Designing a nanobody against Thermoanaerobaculum EG19_04065

This site on EG19_04065, a nucleoid-associated protein from Thermoanaerobaculum, posed a mixed chemical problem. Glutamates lay among leucine, methionine and valine side chains on a largely helical surface beside a glycine loop, so a binder had to cover greasy patches without leaving buried charges unpartnered.

Target sequence: MKIQELLRQAQKAQESLQQQLSQLEVEGRAGGGLVVVRLNGLKELKGVSFEPSALTEADAELLAEMVKVAWEEAAREADAKAKGLLASMGLPGGLF

Starting nanobody: EVQLVESGGGLVQAGGSLRLSCVASGITISKALLAWYRQPPGNERDWVATIYRPSTNYADSVKGRFTVSRDNAKNTLYLQMNSLEPEDTATYYCWDIKNRIWGQGTLVTVSS

Every structure and outcome here came from computation, and no affinity was measured. Numbering runs sequentially along each chain and follows no antibody scheme. Mutations always refer to the binder, and each step was compared with the working design, the best one up to that point.

Step 1. L33W+T50S+I97R changed three contact residues. Leu33 in CDR1 had touched target Leu62 and Met66, Thr50 in CDR2 had hydrogen-bonded to the target Gly31 backbone, and Ile97 in CDR3 had rested against target Met66 and Val69. Predicted binding deteriorated sharply, with no reliable pose. Extra bulk and a charge on the hydrophobic patch were both plausible causes.

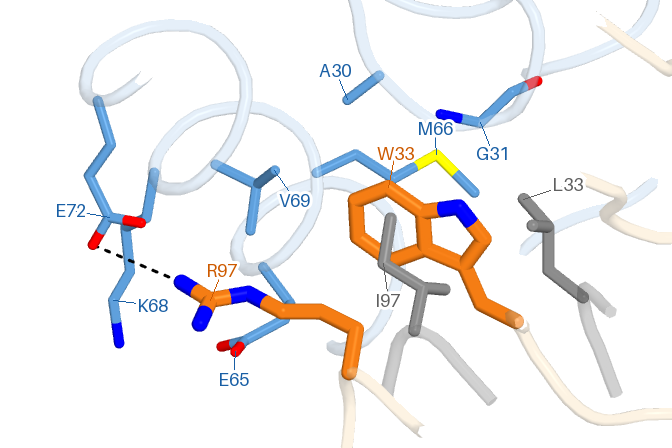
I97R and L33W near target Gly31, Met66 and Val69, with old side chains gray, new ones orange and target residues blue. The close-ups each come from a single predicted structure, whose polar contacts are dashed; the text counts only contacts that most of the models share.

Step 2. L33Y+Y52M+R53E replaced Leu33 and two CDR2 residues. Tyr52 had contacted target Glu57, Ala58 and Leu62, hydrogen-bonding to the backbone of the first two, while Arg53 had a salt bridge with target Glu57. This binder was predicted to engage the target less tightly than the working design. Its placement was uncertain, and repulsion between Glu53 and target Glu57 may have contributed.

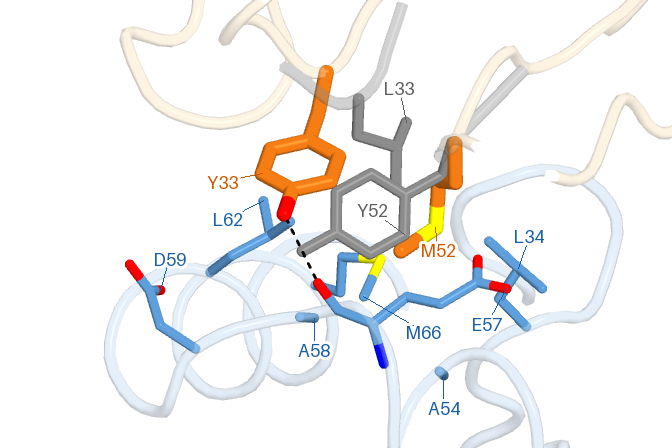
Y52M and L33Y beside target Glu57, Ala58, Leu62 and Met66.

Step 3. Y52F+R53K altered the same CDR2 pair, which met the target around Glu57. Carrying these, the binder was predicted to bind better, and it became the working design. Phe52 kept the tyrosine's packing partners and Lys53 kept the salt bridge, although their backbone hydrogen bonds disappeared, as did that of Thr50. The contacts did not explain the gain, and neither mutation could be credited alone.

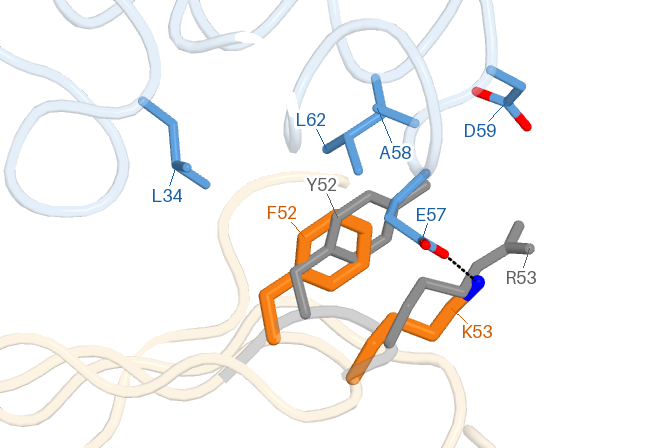
Y52F and R53K with target Glu57, Ala58 and Leu62.

Step 4. F52M+R100N removed the ring lying against target Glu57, Ala58 and Leu62, along with a CDR3 arginine that bridged target Glu65 and Glu72 and touched Val69. The computed effect on binding was strongly unfavorable. No convincing complex emerged, perhaps because ring packing and two salt bridges were given up together.

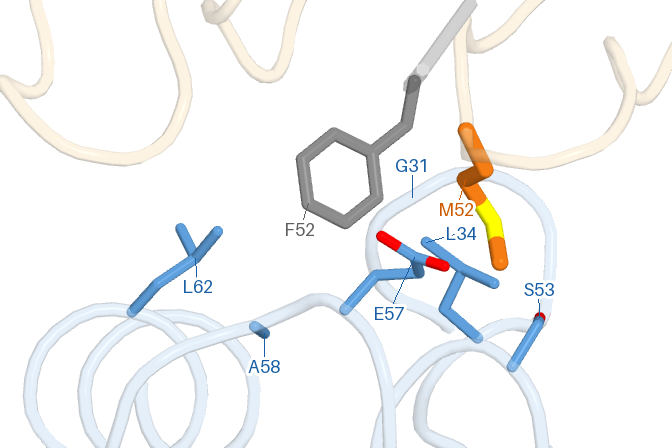
F52M, overlaid on the earlier pose, near target Leu34, Glu57, Ala58 and Leu62.

Step 5. K98M changed a CDR3 lysine that, in the working design, only grazed target Asp59, Glu61, Leu62 and Glu65. Applied to this binder, it was predicted to be highly detrimental, and the model could not settle on a pose. Losing a positive charge near acidic residues might have mattered in this background, but such light contacts hardly accounted for the drop.

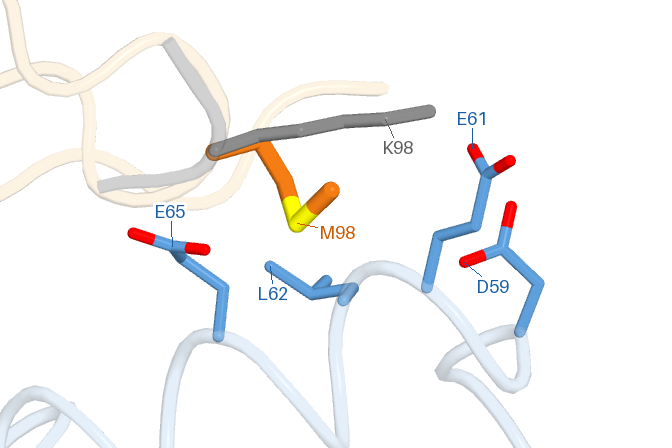
K98M, superimposed on the earlier pose, beside target Asp59, Glu61, Leu62 and Glu65.

Step 6. N57Y+I97P+R100G replaced CDR2 Asn57, which had hydrogen-bonded to the target Gly32 backbone, plus Ile97 on the hydrophobic patch and the salt-bridging Arg100. Against the target, this form performed far worse than the working design in the prediction. It had no dependable pose. Besides removing contacts, proline and glycine could have reshaped CDR3.

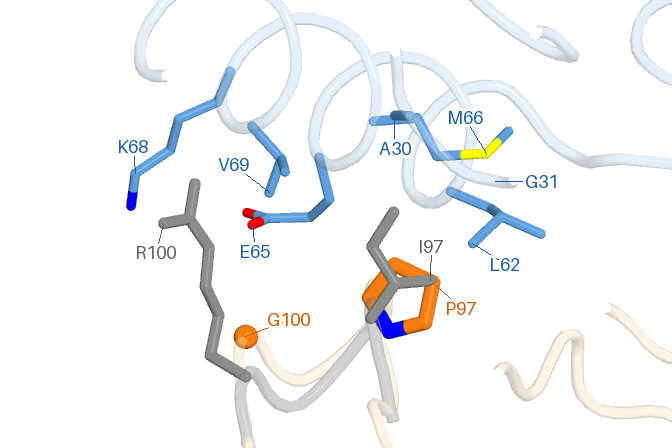
I97P and R100G near target Glu65, Met66, Lys68 and Val69.

Step 7. I97L swapped the isoleucine against target Met66 and Val69 for its isomer. Predicted binding improved, and the mutation was carried forward. Leu97 kept both contacts and added target Glu65, while Phe52 reached target Leu34 and Asn57 settled against target Gly32. Moving the branch one carbon farther from the backbone probably let the side chain fit the helix better.

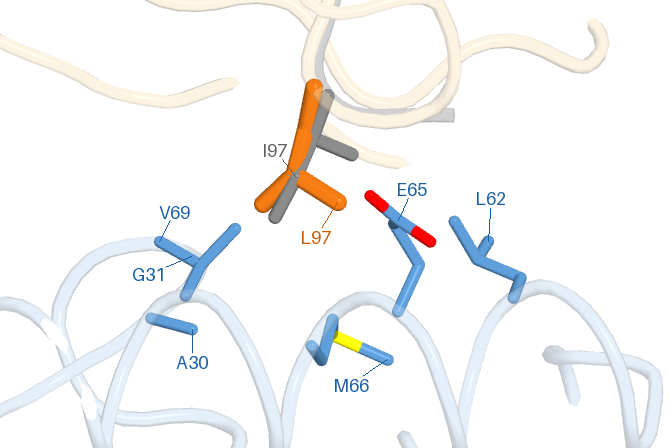
I97L with target Glu65, Met66 and Val69.

Step 8. F52I replaced the ring that now touched target Leu34, Glu57, Ala58 and Leu62. The binder bearing it was expected to hold the target less tightly than the working design. Ile52 no longer reached target Leu34, and the Lys53 salt bridge and Asn57 hydrogen bond were lost, despite new hydrogen bonds from Thr50 and Ser55. Hydrophobicity alone seemed insufficient here, with the ring's size and shape probably mattering too.

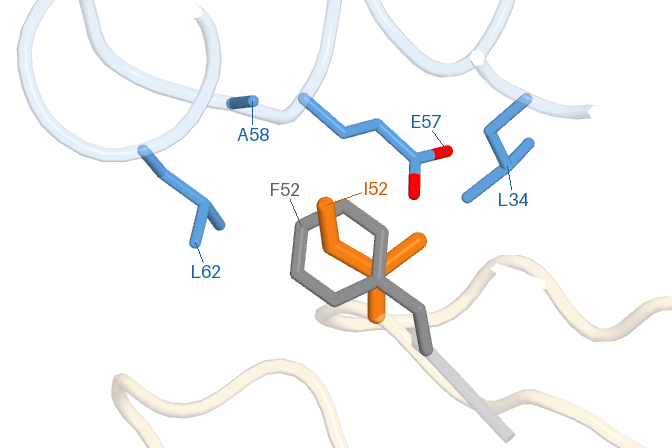
F52I among target Leu34, Glu57, Ala58 and Leu62.

Step 9. S55N+R100T changed CDR2 Ser55, which just brushed target Ser53, and Arg100, the partner of target Glu65 and Glu72. With this pair, the binder was predicted to bind far worse and could not be placed reliably. Short, neutral threonine was the likelier culprit, though the two mutations were not separated.

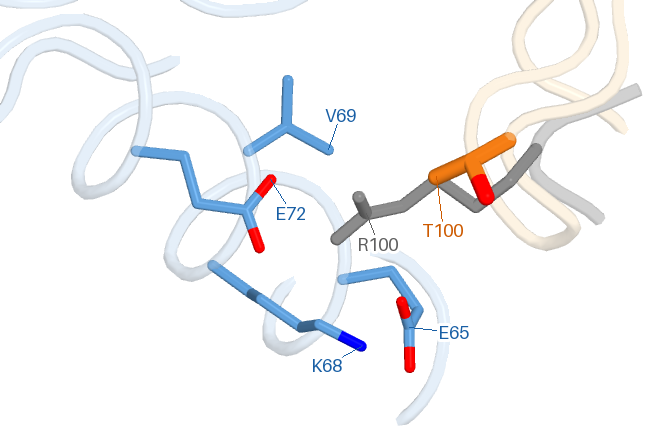
R100T beside target Glu65, Lys68, Val69 and Glu72.

Step 10. S55R+N57E+L97I replaced the lightly engaged Ser55, Asn57 at target Gly32, and Leu97 against target Glu65, Met66 and Val69. The modelled effect on binding was very unfavorable, leaving the geometry unresolved. Restoring isoleucine reversed step 7, and the two new charges may have added a desolvation cost.

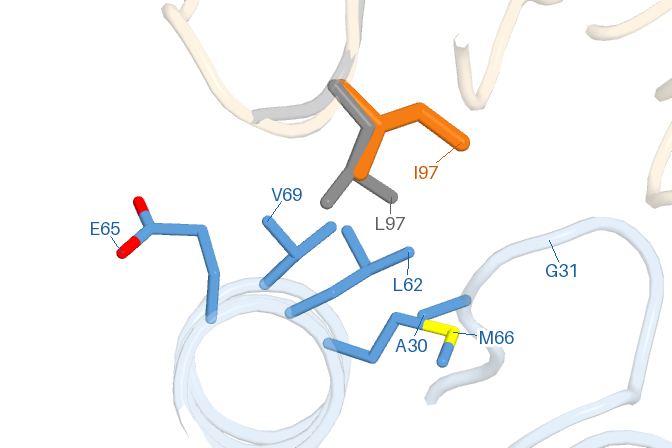
L97I, laid over the earlier pose, near target Glu65, Met66 and Val69.

Step 11. T50S+F52Y+R100H changed Thr50 against target Gly31, Phe52 between target Leu34 and Leu62, and the doubly bridged Arg100. The combination was predicted to be severely detrimental to binding. Ser50 still touched target Gly31, but Tyr52 traded target Glu57 and Ala58 for Ala54, and Lys53 lost its packing against Glu57. His100 offered only a hydrogen bond to target Glu65. Weaker charge pairing and a shifted CDR2 probably both contributed.

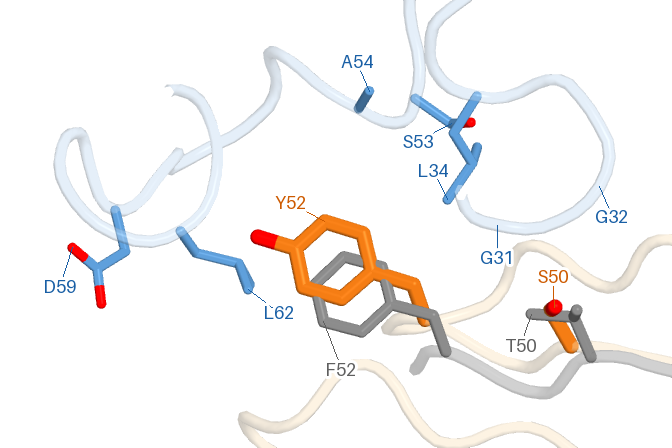
F52Y and T50S near target Gly31, Leu34, Ala54 and Leu62.

Step 12. T28D+I29V+K98M altered two CDR1 residues with no persistent target contact, plus Lys98, which by now touched target Glu61 and Leu62 and formed a salt bridge with Glu61. This form performed better in the prediction, and all three mutations were kept. Met98 lay against target Glu61, Leu62 and Glu65, while Asp28 and Val29 stayed off the interface. Since K98M alone had fared badly in step 5, its effect apparently depended on context, perhaps Leu97 or the CDR1 changes.

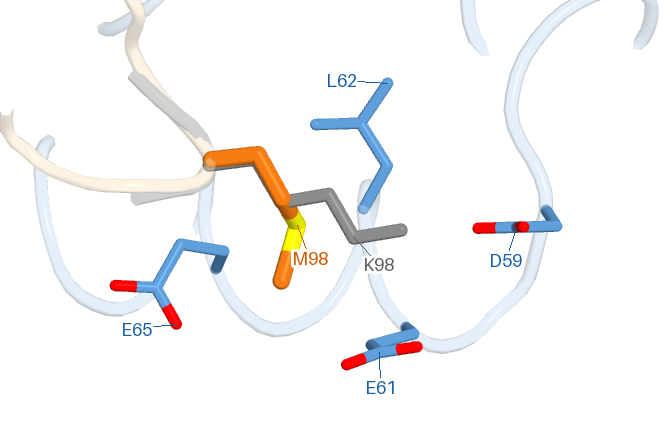
K98M against target Glu61, Leu62 and Glu65, with Asp59 also drawn.

Step 13. R100K exchanged one positive side chain for another where arginine had bridged target Glu65 and Glu72 and leaned on Val69. Predicted binding deteriorated greatly. Lys100 retained both salt bridges but lost the contact with target Val69. Charge alone therefore seemed inadequate, and arginine's flat guanidinium group probably supplied packing and hydrogen-bond geometry that lysine could not.

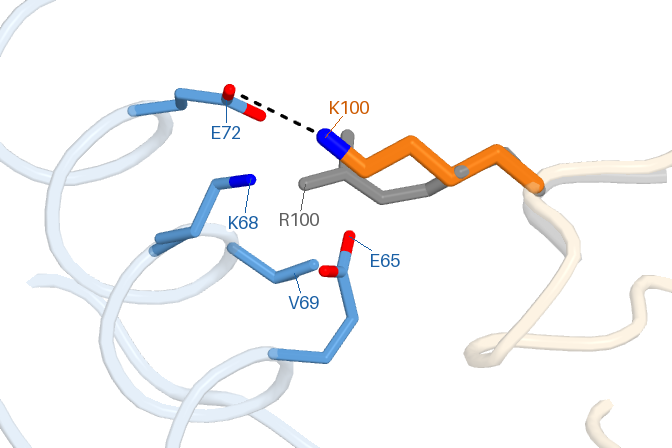
R100K with target Glu65, Lys68, Val69 and Glu72.

Step 14. L33T+F52Y+L97F changed Leu33 at target Gly31 and Met66, Phe52 between target Leu34 and Leu62, and Leu97 against target Glu65, Met66 and Val69. This binder was predicted to engage far less tightly, and no trustworthy pose was found. Reshaping three hydrophobic contacts at once may have spoiled the fit.

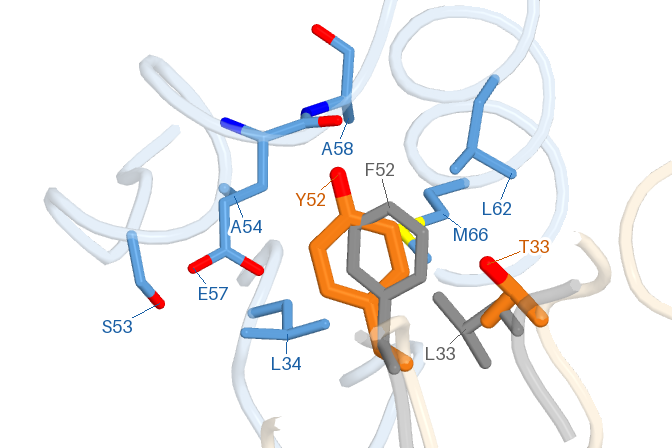
F52Y and L33T near target Leu34, Ala54, Leu62 and Met66.

Step 15. S55I replaced the serine that had only skimmed target Ser53. Carrying it, the binder was predicted to bind better, and it became the working design. Ile55 contacted target Leu34, Ser53 and Glu57. Phe52 let go of target Leu34, and the Asn57 hydrogen bond moved from target Gly32 to Gly31. The larger nonpolar side chain probably covered surface that serine had left unused.

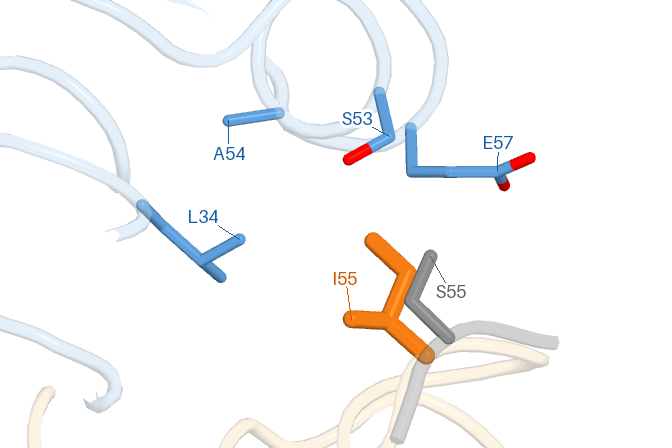
S55I beside target Leu34, Ser53, Ala54 and Glu57.

Step 16. L33F+N57P+R100H replaced Leu33 against target Gly31, Leu62 and Met66, Asn57 at the target Gly31 backbone, and Arg100 between target Glu65 and Glu72. The predicted effect on binding was heavily unfavorable, with no credible docked arrangement. Proline could not donate a hydrogen bond, histidine lacked arginine's reach, and phenylalanine may have crowded its neighbors.

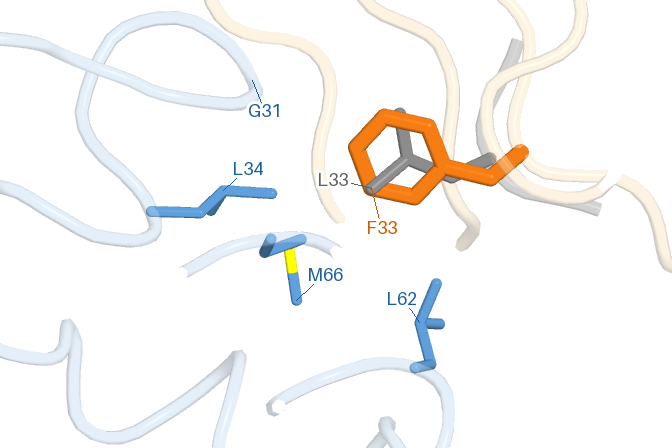
L33F near target Gly31, Leu34, Leu62 and Met66.

Step 17. T50L+N57V+L97R changed Thr50 and Asn57, both at target Gly31, and Leu97 on the patch around target Met66 and Val69. Applied together, they were predicted to be very harmful to binding. The pose was undetermined. As in step 1, arginine at 97 put a charge against nonpolar surface, though again other mutations could have shared the blame.

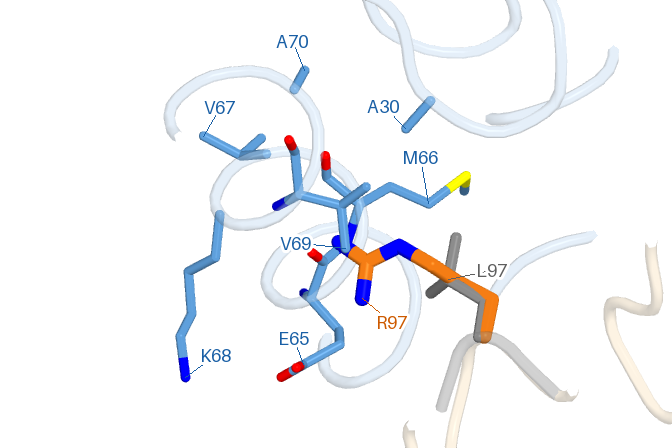
L97R, placed on the earlier pose, near target Glu65, Met66 and Val69.

The best design overall was the one from step 15, carrying T28D+I29V+Y52F+R53K+S55I+I97L+K98M. It had a confidently modelled interface and was predicted to bind far better than the starting nanobody.

Final sequence: EVQLVESGGGLVQAGGSLRLSCVASGIDVSKALLAWYRQPPGNERDWVATIFKPITNYADSVKGRFTVSRDNAKNTLYLQMNSLEPEDTATYYCWDLMNRIWGQGTLVTVSS

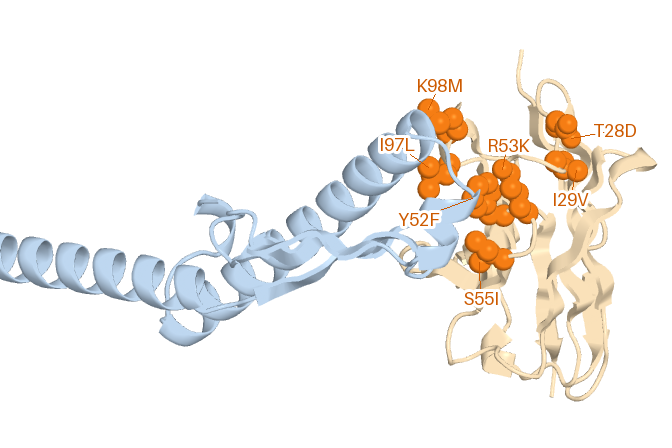
The whole final complex, with the target pale blue, the binder pale orange and side chains that differ from the start shown as orange spheres.

For this target, the predictions favored close hydrophobic packing flanked by positive residues. Single mutations gave the clearest support to four binder positions: leucine at 97 against target Met66 and Val69, phenylalanine at 52 against target Ala58 and Leu62, isoleucine at 55 beside target Leu34, and arginine at 100 spanning target Glu65 and Glu72 while touching Val69.

The rest of the modelled interface was less directly tested. Leu33 met target Leu62 and Met66, Trp95 met target Val69, and Lys53 and Pro54 lay against target Glu57. Trp47, Thr50 and Asn57 lined the target's glycine loop, with Asn57 hydrogen-bonding to its backbone. Methionine at 98 was favored only alongside other changes.

The predictions argued most firmly against replacing Arg100, even with lysine, and against beta-branched isoleucine at 52 or 97. Aromatics at 33, arginine at 97, a negative charge at 53 and substitutions at 50 or 57 also looked best avoided, although they were only tried in combinations.